The target is the SKP1 component dimerisation domain-containing protein from Strongyloidea.

Target sequence: MISDVEKKSPELGKRMRKVLEANCARLEGLSPAATEYSKKVIHFVTHVMCSLTLGKDLCFKEADELHEEFKKLSPEDQAALKKNNPDVEF

Starting nanobody, numbered sequentially along the chain: EVQLVESGGGVVQPGGSLRLSCAASGSASNAFASAWYRQAPGKQRELVALIFPNGMIDSADSVKGRFTISRVNAKDTVYLQMNSLRPEDTALYYCYMLTIRFFRLDEYWGQGTLVTVSS

Backbone model:
């Protein structure tokens, strides 16, 4: 997805890749389950941005799964995710 | 309910300028991304400019250097400043907003505001 954006707009794709890498690097200190979930959220947001940029469909199967998977996390993992991502609505 | 209200279209001569505005309310507020699209008669709707929350912008090659998208987060308002207008810019311009709440995507479209570039 980002590589396709880079073909269309090299500067935009480069900025998207930097943001993705920075967000992934901030996952230290989370449980394995919370880490795995956070990676899925980061990829989801990136997928939305790329799809808008490329004019692709906005039907994301993972959207419903992400909302339901959050509910299945332990209360401790939910609290950690909210603490680490205060601007995200889980 | 009224969700997106567009304004600023009109008739201008080639080389002129217009500023389009779009105000979001209700469920369309706090959009993740905002954009302007346009559709000329008999043509497919095309993306003109797109803005993300972190200020990343993309625009069509045909309008680069002439059109600038901007957003006022506090008022949920998106602008399109159109300079050096050409007859081929004549189209119905649509405001677009995308929200993400609890990972659910909702799309919002304005009714369109007409821009006519003619002598």
């Amino acid at each position: 997805m980002i590589s396709d954006v880079e073909k269309k707009s090299p500067e935009l794709g480069k900025r998207m890749r930097k943001v993705l890498e920075a967000n992934c690097a901030r996952l230290e200190g989370l449980s394995p389950a919370a880490t795995e979930y956070s990676k899925k959220v980061i990829h989801f947001v990136t997928h939305v941005m790329c799809s808008l940029t490329l004019g692709k469909d906005l039907c994301f199967k993972e959207a419903d799964e992400l909302h339901e998977e959050f509910k299945k996390l332990s209360p401790e993992d939910q609290a950690a995710l909210k603490k680490n991502n205060p601007d995200v609505e889980f | 309910e009224v969700q997106l209200v567009e304004s600023g279209g009109g008739v201008v001569q080639p080389g002129g300028s217009l500023r389009l505005s779009c105000a979001a309310s209700g469920s369309a507020s706090n959009a993740f991304a905002s954009a302007w699209y346009r559709q000329a008669p008999g043509k497919q709707r095309e993306l003109v400019a797109l803005i993300f929350p972190n200020g990343m912008i993309d625009s069509a090659d045909s309008v680069k250097g002439r059109f600038t998208i901007s957003r006022v987060n506090a008022k949920d308002t998106v602008y399109l400043q159109m300079n050096s207008l050409r007859p081929e810019d004549t189209a119905l311009y649509y405001c677009y907003m995308l929200t993400i709440r609890f990972f659910r995507l909702d799309e919002y479209w304005g009714q369109g505001t007409l821009v006519t570039v003619s002598s």

All structures and changes in binding described here come from computation, not measurement.

## Trial 1: Glycine at 102

The first change puts glycine in place of Phe102 in the binder's CDR3 loop, and predicted affinity stays about the same. The phenylalanine rests against the target's His67, Glu89 and Phe90, while glycine only grazes Val88 and Glu89. Losing a whole ring at no clear cost suggests that it contributes little. The starting design remains the current lead.

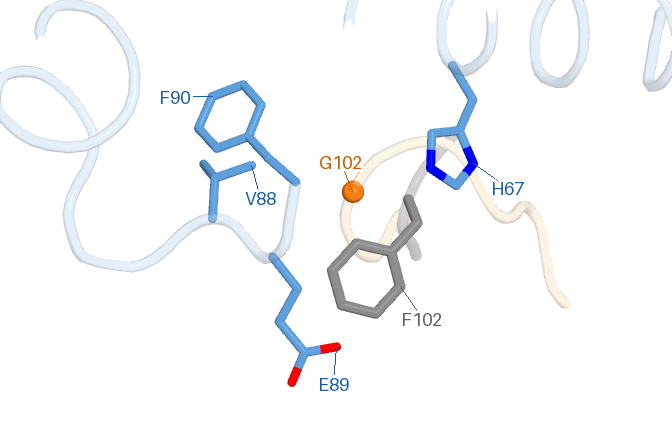
Glycine in place of Phe102 near the target's His67, Val88, Glu89 and Phe90, with the old side chain gray, the new residue orange and target residues blue. Only one of the repeated predictions is pictured each time, with dashes for its possible hydrogen bonds; the text follows the consensus of the predictions, so the two can differ.

## Trial 2: Threonine at 57

With threonine in place of Ile57 in CDR2, the binder is expected to bind about as well as before. Either residue just brushes the target's Leu12, so this position seems to have little need of a hydrophobic side chain. Nearby, the binder's Leu50 reaches target Thr53 and its Asp58 hydrogen-bonds to target Ser9, without a net benefit. Ile57 stays.

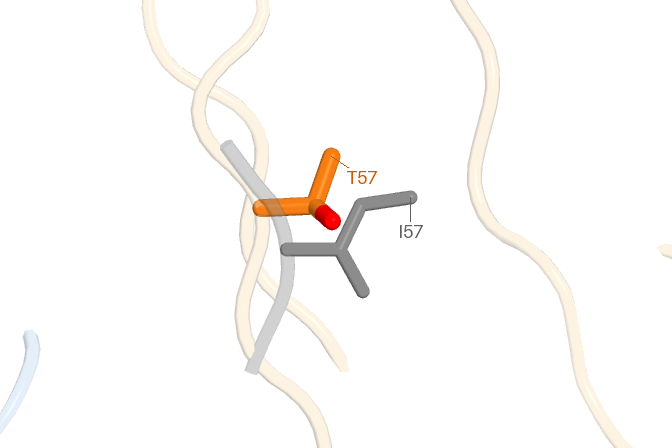
Threonine in place of Ile57, with no target residue close enough to be drawn.

## Trial 3: Glutamine at 58

Glutamine in place of Asp58, also in CDR2, is predicted to diminish binding. The aspartate forms a salt bridge with the target's Lys8 and lies against Leu12. Neutral glutamine keeps the Leu12 contact and reaches target Thr53, but gives up the charge pairing. That small polar surface probably offers too little in exchange, and the change is dropped.

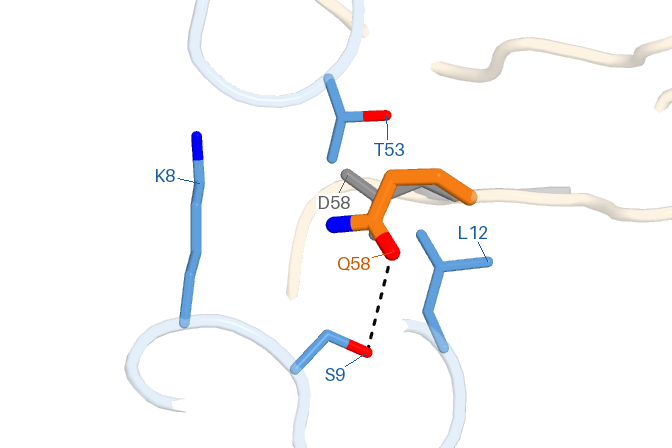
Glutamine in place of Asp58, with the target's Lys8, Ser9, Leu12 and Thr53.

## Trial 4: Leucine at 102

Leucine in place of Phe102 leaves predicted binding essentially unchanged. Of the ring's target partners, His67, Glu89 and Phe90, leucine keeps only Glu89, and the binder's neighboring Phe103 loses touch with target Ala63. As with glycine, the lost contacts appear to matter little. The current lead keeps its phenylalanine.

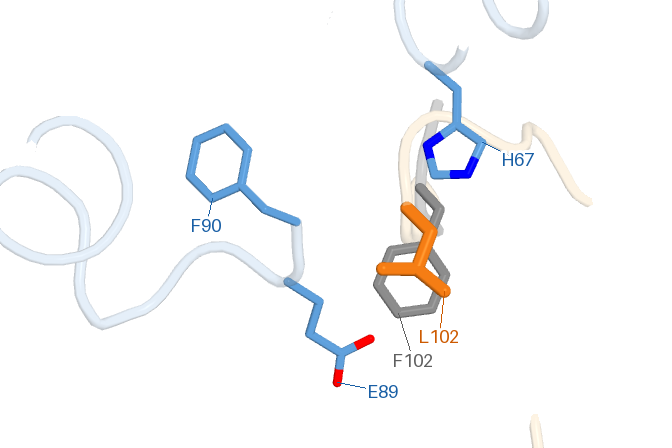
Leucine in place of Phe102, with the target's His67, Glu89 and Phe90.

## Trial 5: Phenylalanine at 58

Phenylalanine in place of Asp58 is predicted to boost binding. The salt bridge to target Lys8 disappears, but the ring settles against Lys8, Ser9, Leu12 and Thr53, and the binder's Leu50 also meets Thr53.

Glutamine gave up the same salt bridge and fared poorly, so the replacement matters. A broad nonpolar ring can cover both a leucine and the hydrocarbon stem of a lysine, which plausibly repays the lost charge pair. This design becomes the current lead.

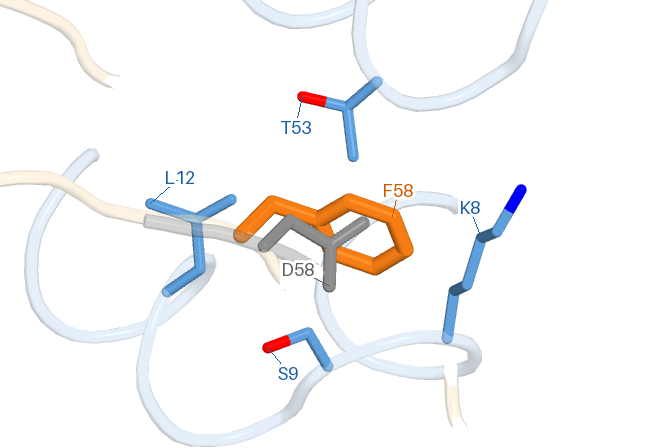
Phenylalanine in place of Asp58, with the target's Lys8, Ser9, Leu12 and Thr53.

## Trial 6: Leucine at 103

Putting leucine in place of Phe103 in CDR3 makes a better predicted binder. In the current lead, the ring sits among the target's Tyr37, Val41, Ala63, Leu66, His67, Val88 and Phe90. Leucine retains only Val41 and Leu66, so the contacts alone do not explain the gain. Perhaps a smaller hydrophobic side chain fits this pocket with less strain. Leu103 is carried forward alongside Phe58.

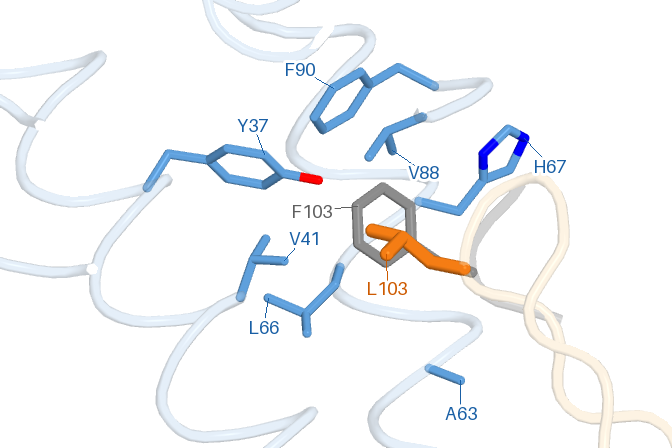
Leucine in place of Phe103, with the target's Tyr37, Val41, Ala63, Leu66, His67, Val88 and Phe90.

## Trial 7: Methionine at 105

The calculation is indifferent to methionine in place of Leu105 in CDR3. Leucine occupies a hydrophobic patch formed by the target's Phe44, Val48, Leu58, Phe60 and Ala63, and methionine reaches all of these except Ala63. Both side chains are nonpolar and similar in volume, which likely makes them interchangeable here. Leu105 is retained.

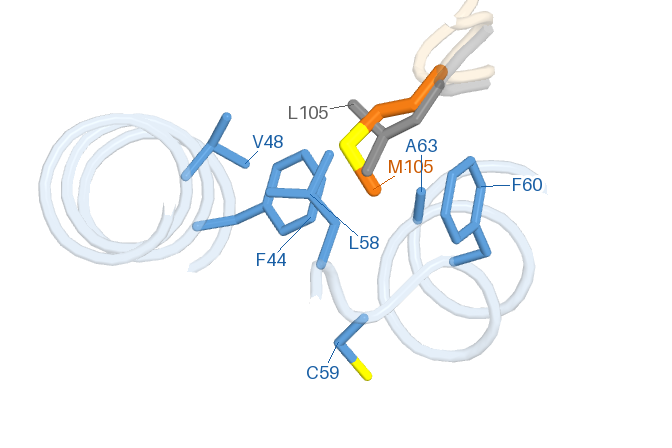
Methionine in place of Leu105, with the target's Phe44, Val48, Leu58, Cys59, Phe60 and Ala63.

## Trial 8: Tryptophan at 57

With tryptophan in place of Ile57, predicted affinity decreases. Despite its size, the new side chain only skims the target's Leu12 and Arg15, and its neighbors suffer. The binder's Phe52 loses target Leu52, Met56 loses target Val19, and Asn54 loses its backbone hydrogen bond to target Arg15, although binder Phe32 gains target Val48. Since the small threonine was tolerated, bulk that unsettles CDR2 is a likely cause. The change is discarded.

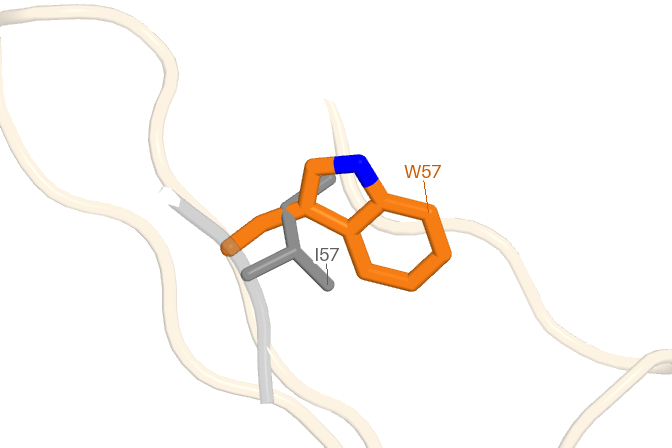
Tryptophan in place of Ile57, with no target residue near enough to be shown.

## Trial 9: Glycine at 102 on a new background

Glycine in place of Phe102, now combined with Phe58 and Leu103, again makes little difference to predicted binding. The ring's packing against the target's Glu89 and Phe90 is lost. However, either residue uses its backbone to hydrogen-bond with target His67 and with the backbone of Glu89. These bonds need no side chain, which may explain the position's tolerance. The current lead is unchanged.

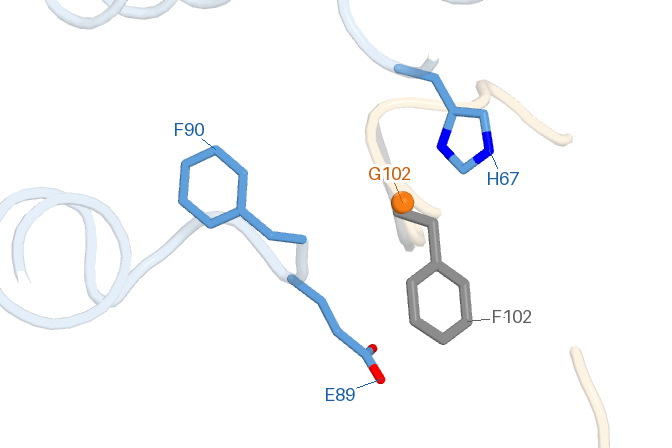
Glycine in place of Phe102, with the target's His67, Glu89 and Phe90.

## Trial 10: Glutamine at 54

Glutamine in place of Asn54 in CDR2 is neither favored nor disfavored by the calculation. The backbone hydrogen bond to target Arg15 survives, and the longer side chain reaches Val19. Elsewhere, binder Pro53 gains a contact with target Asp87, while binder Phe102 loses its packing against target Glu89. These small shifts seem to balance, and Asn54 stays.

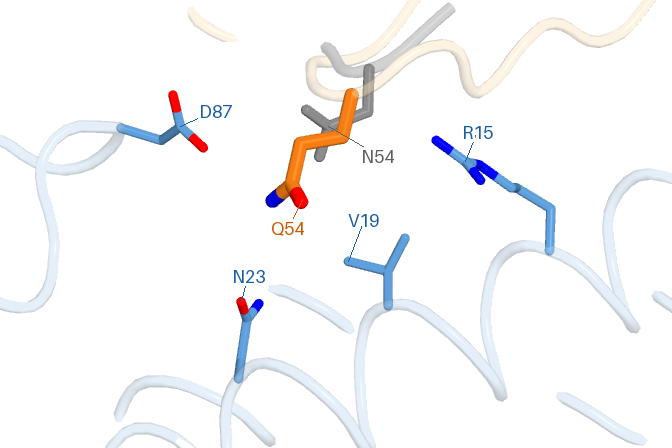
Glutamine in place of Asn54, with the target's Arg15, Val19, Asn23 and Asp87.

## Trial 11: Leucine at 100

Leucine in place of Ile100 in CDR3 gives a comparable predicted binder. Isoleucine has no consistent contact with the target, and leucine makes only glancing ones with Phe44, Val45 and Glu89. The binder's Phe52 picks up target Met16, but Met56 loses target Val19 and Leu105 loses target Leu58. Neither isomer appears to engage the surface enough to matter, so Ile100 remains.

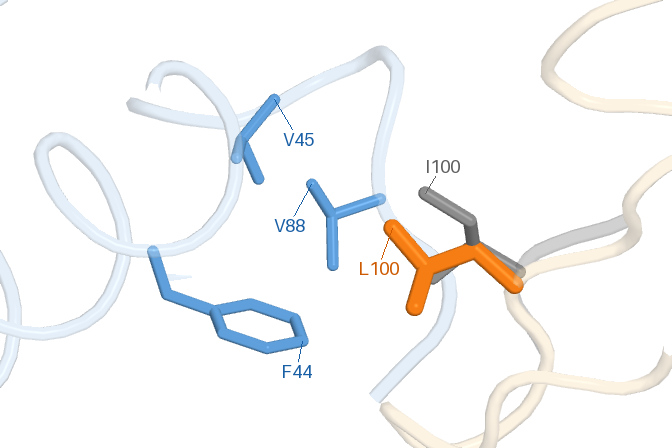
Leucine in place of Ile100, with the target's Phe44, Val45 and Val88.

## Trial 12: Tyrosine at 105

A design with tyrosine in place of Leu105 is expected to be a weaker binder. Tyrosine keeps the target's Phe44, Leu58 and Phe60 and adds Cys59, hydrogen-bonding to its backbone, but loses Val48 and Ala63.

The surrounding contacts shift too. The binder's Leu103 gains target Ala63 and Arg104 forms a salt bridge with target Asp64, while Phe102 loses its hydrogen bond to target His67 and Glu107 loses target Phe60. A patch that accepts leucine and methionine may be poorly shaped for a rigid ring with a polar tip. The change is not kept.

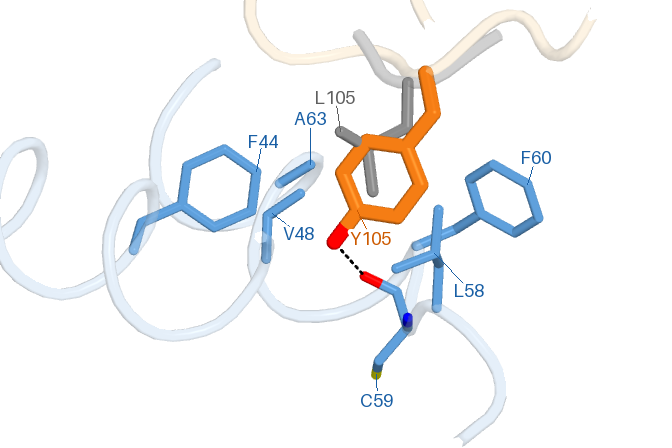
Tyrosine in place of Leu105, with the target's Phe44, Val48, Leu58, Cys59, Phe60 and Ala63.

## Trial 13: Serine at 52

Serine in place of Phe52 in CDR2 is predicted to diminish binding sharply. The phenylalanine covers the target's Met49 and Leu52, whereas the small, polar serine scarcely reaches Met49. The binder's Leu50 also loses target Thr53, Met56 loses target Met16, and Asn54 loses its hydrogen bond to target Arg15. The ring probably both buries hydrophobic surface and supports the rest of the loop. Phe52 stays.

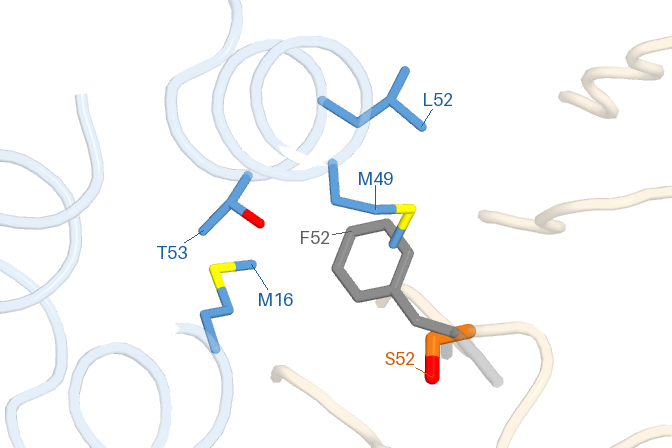
Serine in place of Phe52, with the target's Met16, Met49, Leu52 and Thr53.

## Trial 14: Isoleucine at 103

With isoleucine in place of Leu103, predicted affinity increases. Isoleucine keeps the target's Val41 and Leu66, adds Phe44 and Phe90, and forms a hydrogen bond between its own backbone and that of Glu89. Next door, binder Arg104 gains a salt bridge with target Asp64.

Isoleucine is the same size as leucine but branches closer to the backbone. That shape may fill the pocket better and steady the loop, while still avoiding the bulk of the original phenylalanine. This design becomes the current lead.

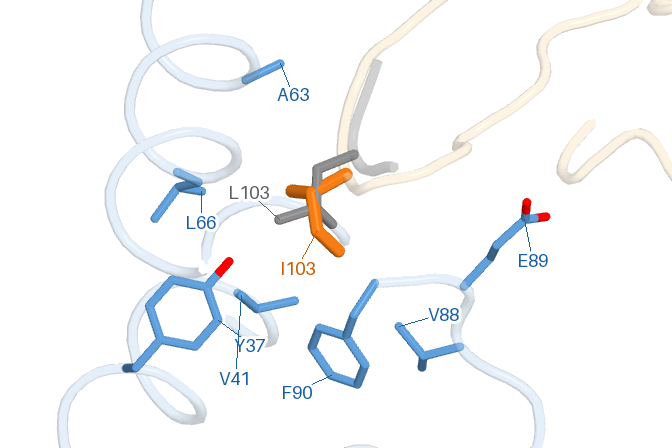
Isoleucine in place of Leu103, with the target's Tyr37, Val41, Ala63, Leu66, Val88, Glu89 and Phe90.

## Trial 15: Leucine at 96

Leucine in place of Tyr96, at the base of CDR3, is strongly disfavored by the calculation. Tyrosine lies against the target's Leu52, which the shorter leucine hardly reaches, and a new contact between binder Phe52 and target Met16 does not compensate. The penalty is large for so small a visible loss, so tyrosine may also help shape the binder's own surface. Tyr96 is retained.

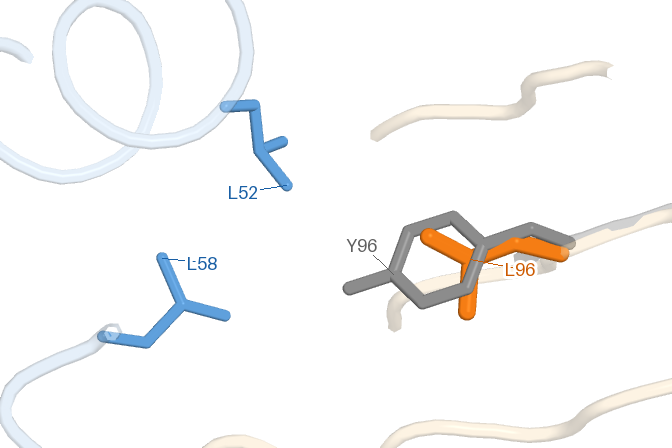
Leucine in place of Tyr96, with the target's Leu52 and Leu58.

## Trial 16: Tryptophan at 96

Tryptophan in place of Tyr96 yields a poorer predicted binder. It preserves the contact with target Leu52, but the binder's Leu50, Ile103 and Glu107 lose the target's Thr53, Val41 and Leu58, respectively. Binder Arg104 gains a hydrogen bond to target His67, yet also approaches the like-charged Lys71. The larger ring may nudge the binder out of position. Tryptophan costs less than leucine did, but tyrosine seems the best fit and stays.

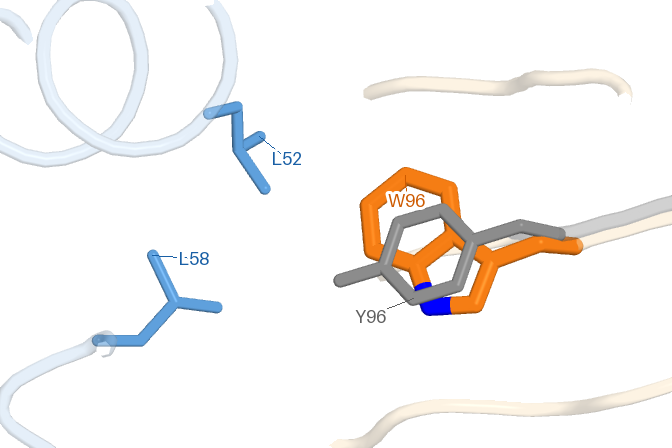
Tryptophan in place of Tyr96, with the target's Leu52 and Leu58.

## What this target wants from a binder

The best design overall comes from trial 14, with phenylalanine in place of Asp58 and isoleucine in place of Phe103. It is expected to be a much stronger binder than the starting nanobody, and its interface is modelled with confidence.

Final sequence: EVQLVESGGGVVQPGGSLRLSCAASGSASNAFASAWYRQAPGKQRELVALIFPNGMIFSADSVKGRFTISRVNAKDTVYLQMNSLRPEDTALYYCYMLTIRFIRLDEYWGQGTLVTVSS

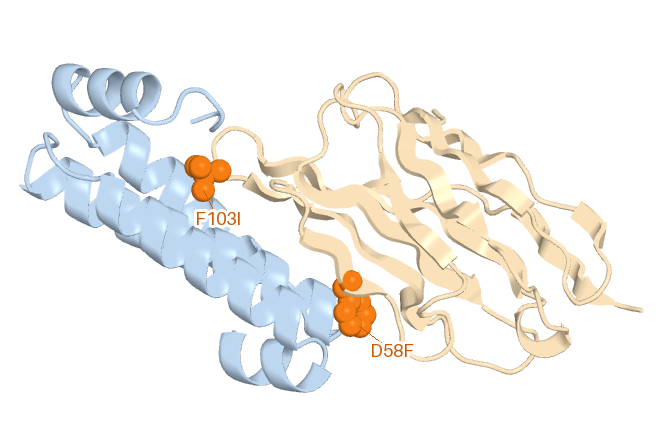
The final complex, with the target pale blue, the binder pale orange and the side chains that differ from the start as orange spheres.

The predictions favor well-fitted hydrophobic side chains on a largely helical target surface. In CDR2, they favor a ring at position 52, over the target's Met49 and Leu52, and another at 58, across the target's Lys8, Ser9, Leu12 and Thr53. In CDR3, they favor tyrosine at 96 against target Leu52, isoleucine at 103 among the target's Val41, Phe44, Leu66 and Phe90, and leucine or methionine at 105 on the patch around target Phe44 and Phe60.

The binder's Phe32, Leu50, Met56 and Leu98 add hydrophobic contacts, and its Arg101 and Arg104 pair with the target's Glu89 and Asp64, though none of these is tested directly. Binder positions 54, 100 and 102 tolerate the changes tried, with 54 and 102 hydrogen-bonding through their backbones.

The calculations argue against shrinking the binder's rings at 52 and 96, and against trading Asp58 for a neutral polar residue like glutamine. They also discourage excess bulk, namely tryptophan at 57 or 96, phenylalanine at 103 and tyrosine at 105. On this surface, predicted binding seems to depend more on how well a side chain fits than on how many neighbors it touches.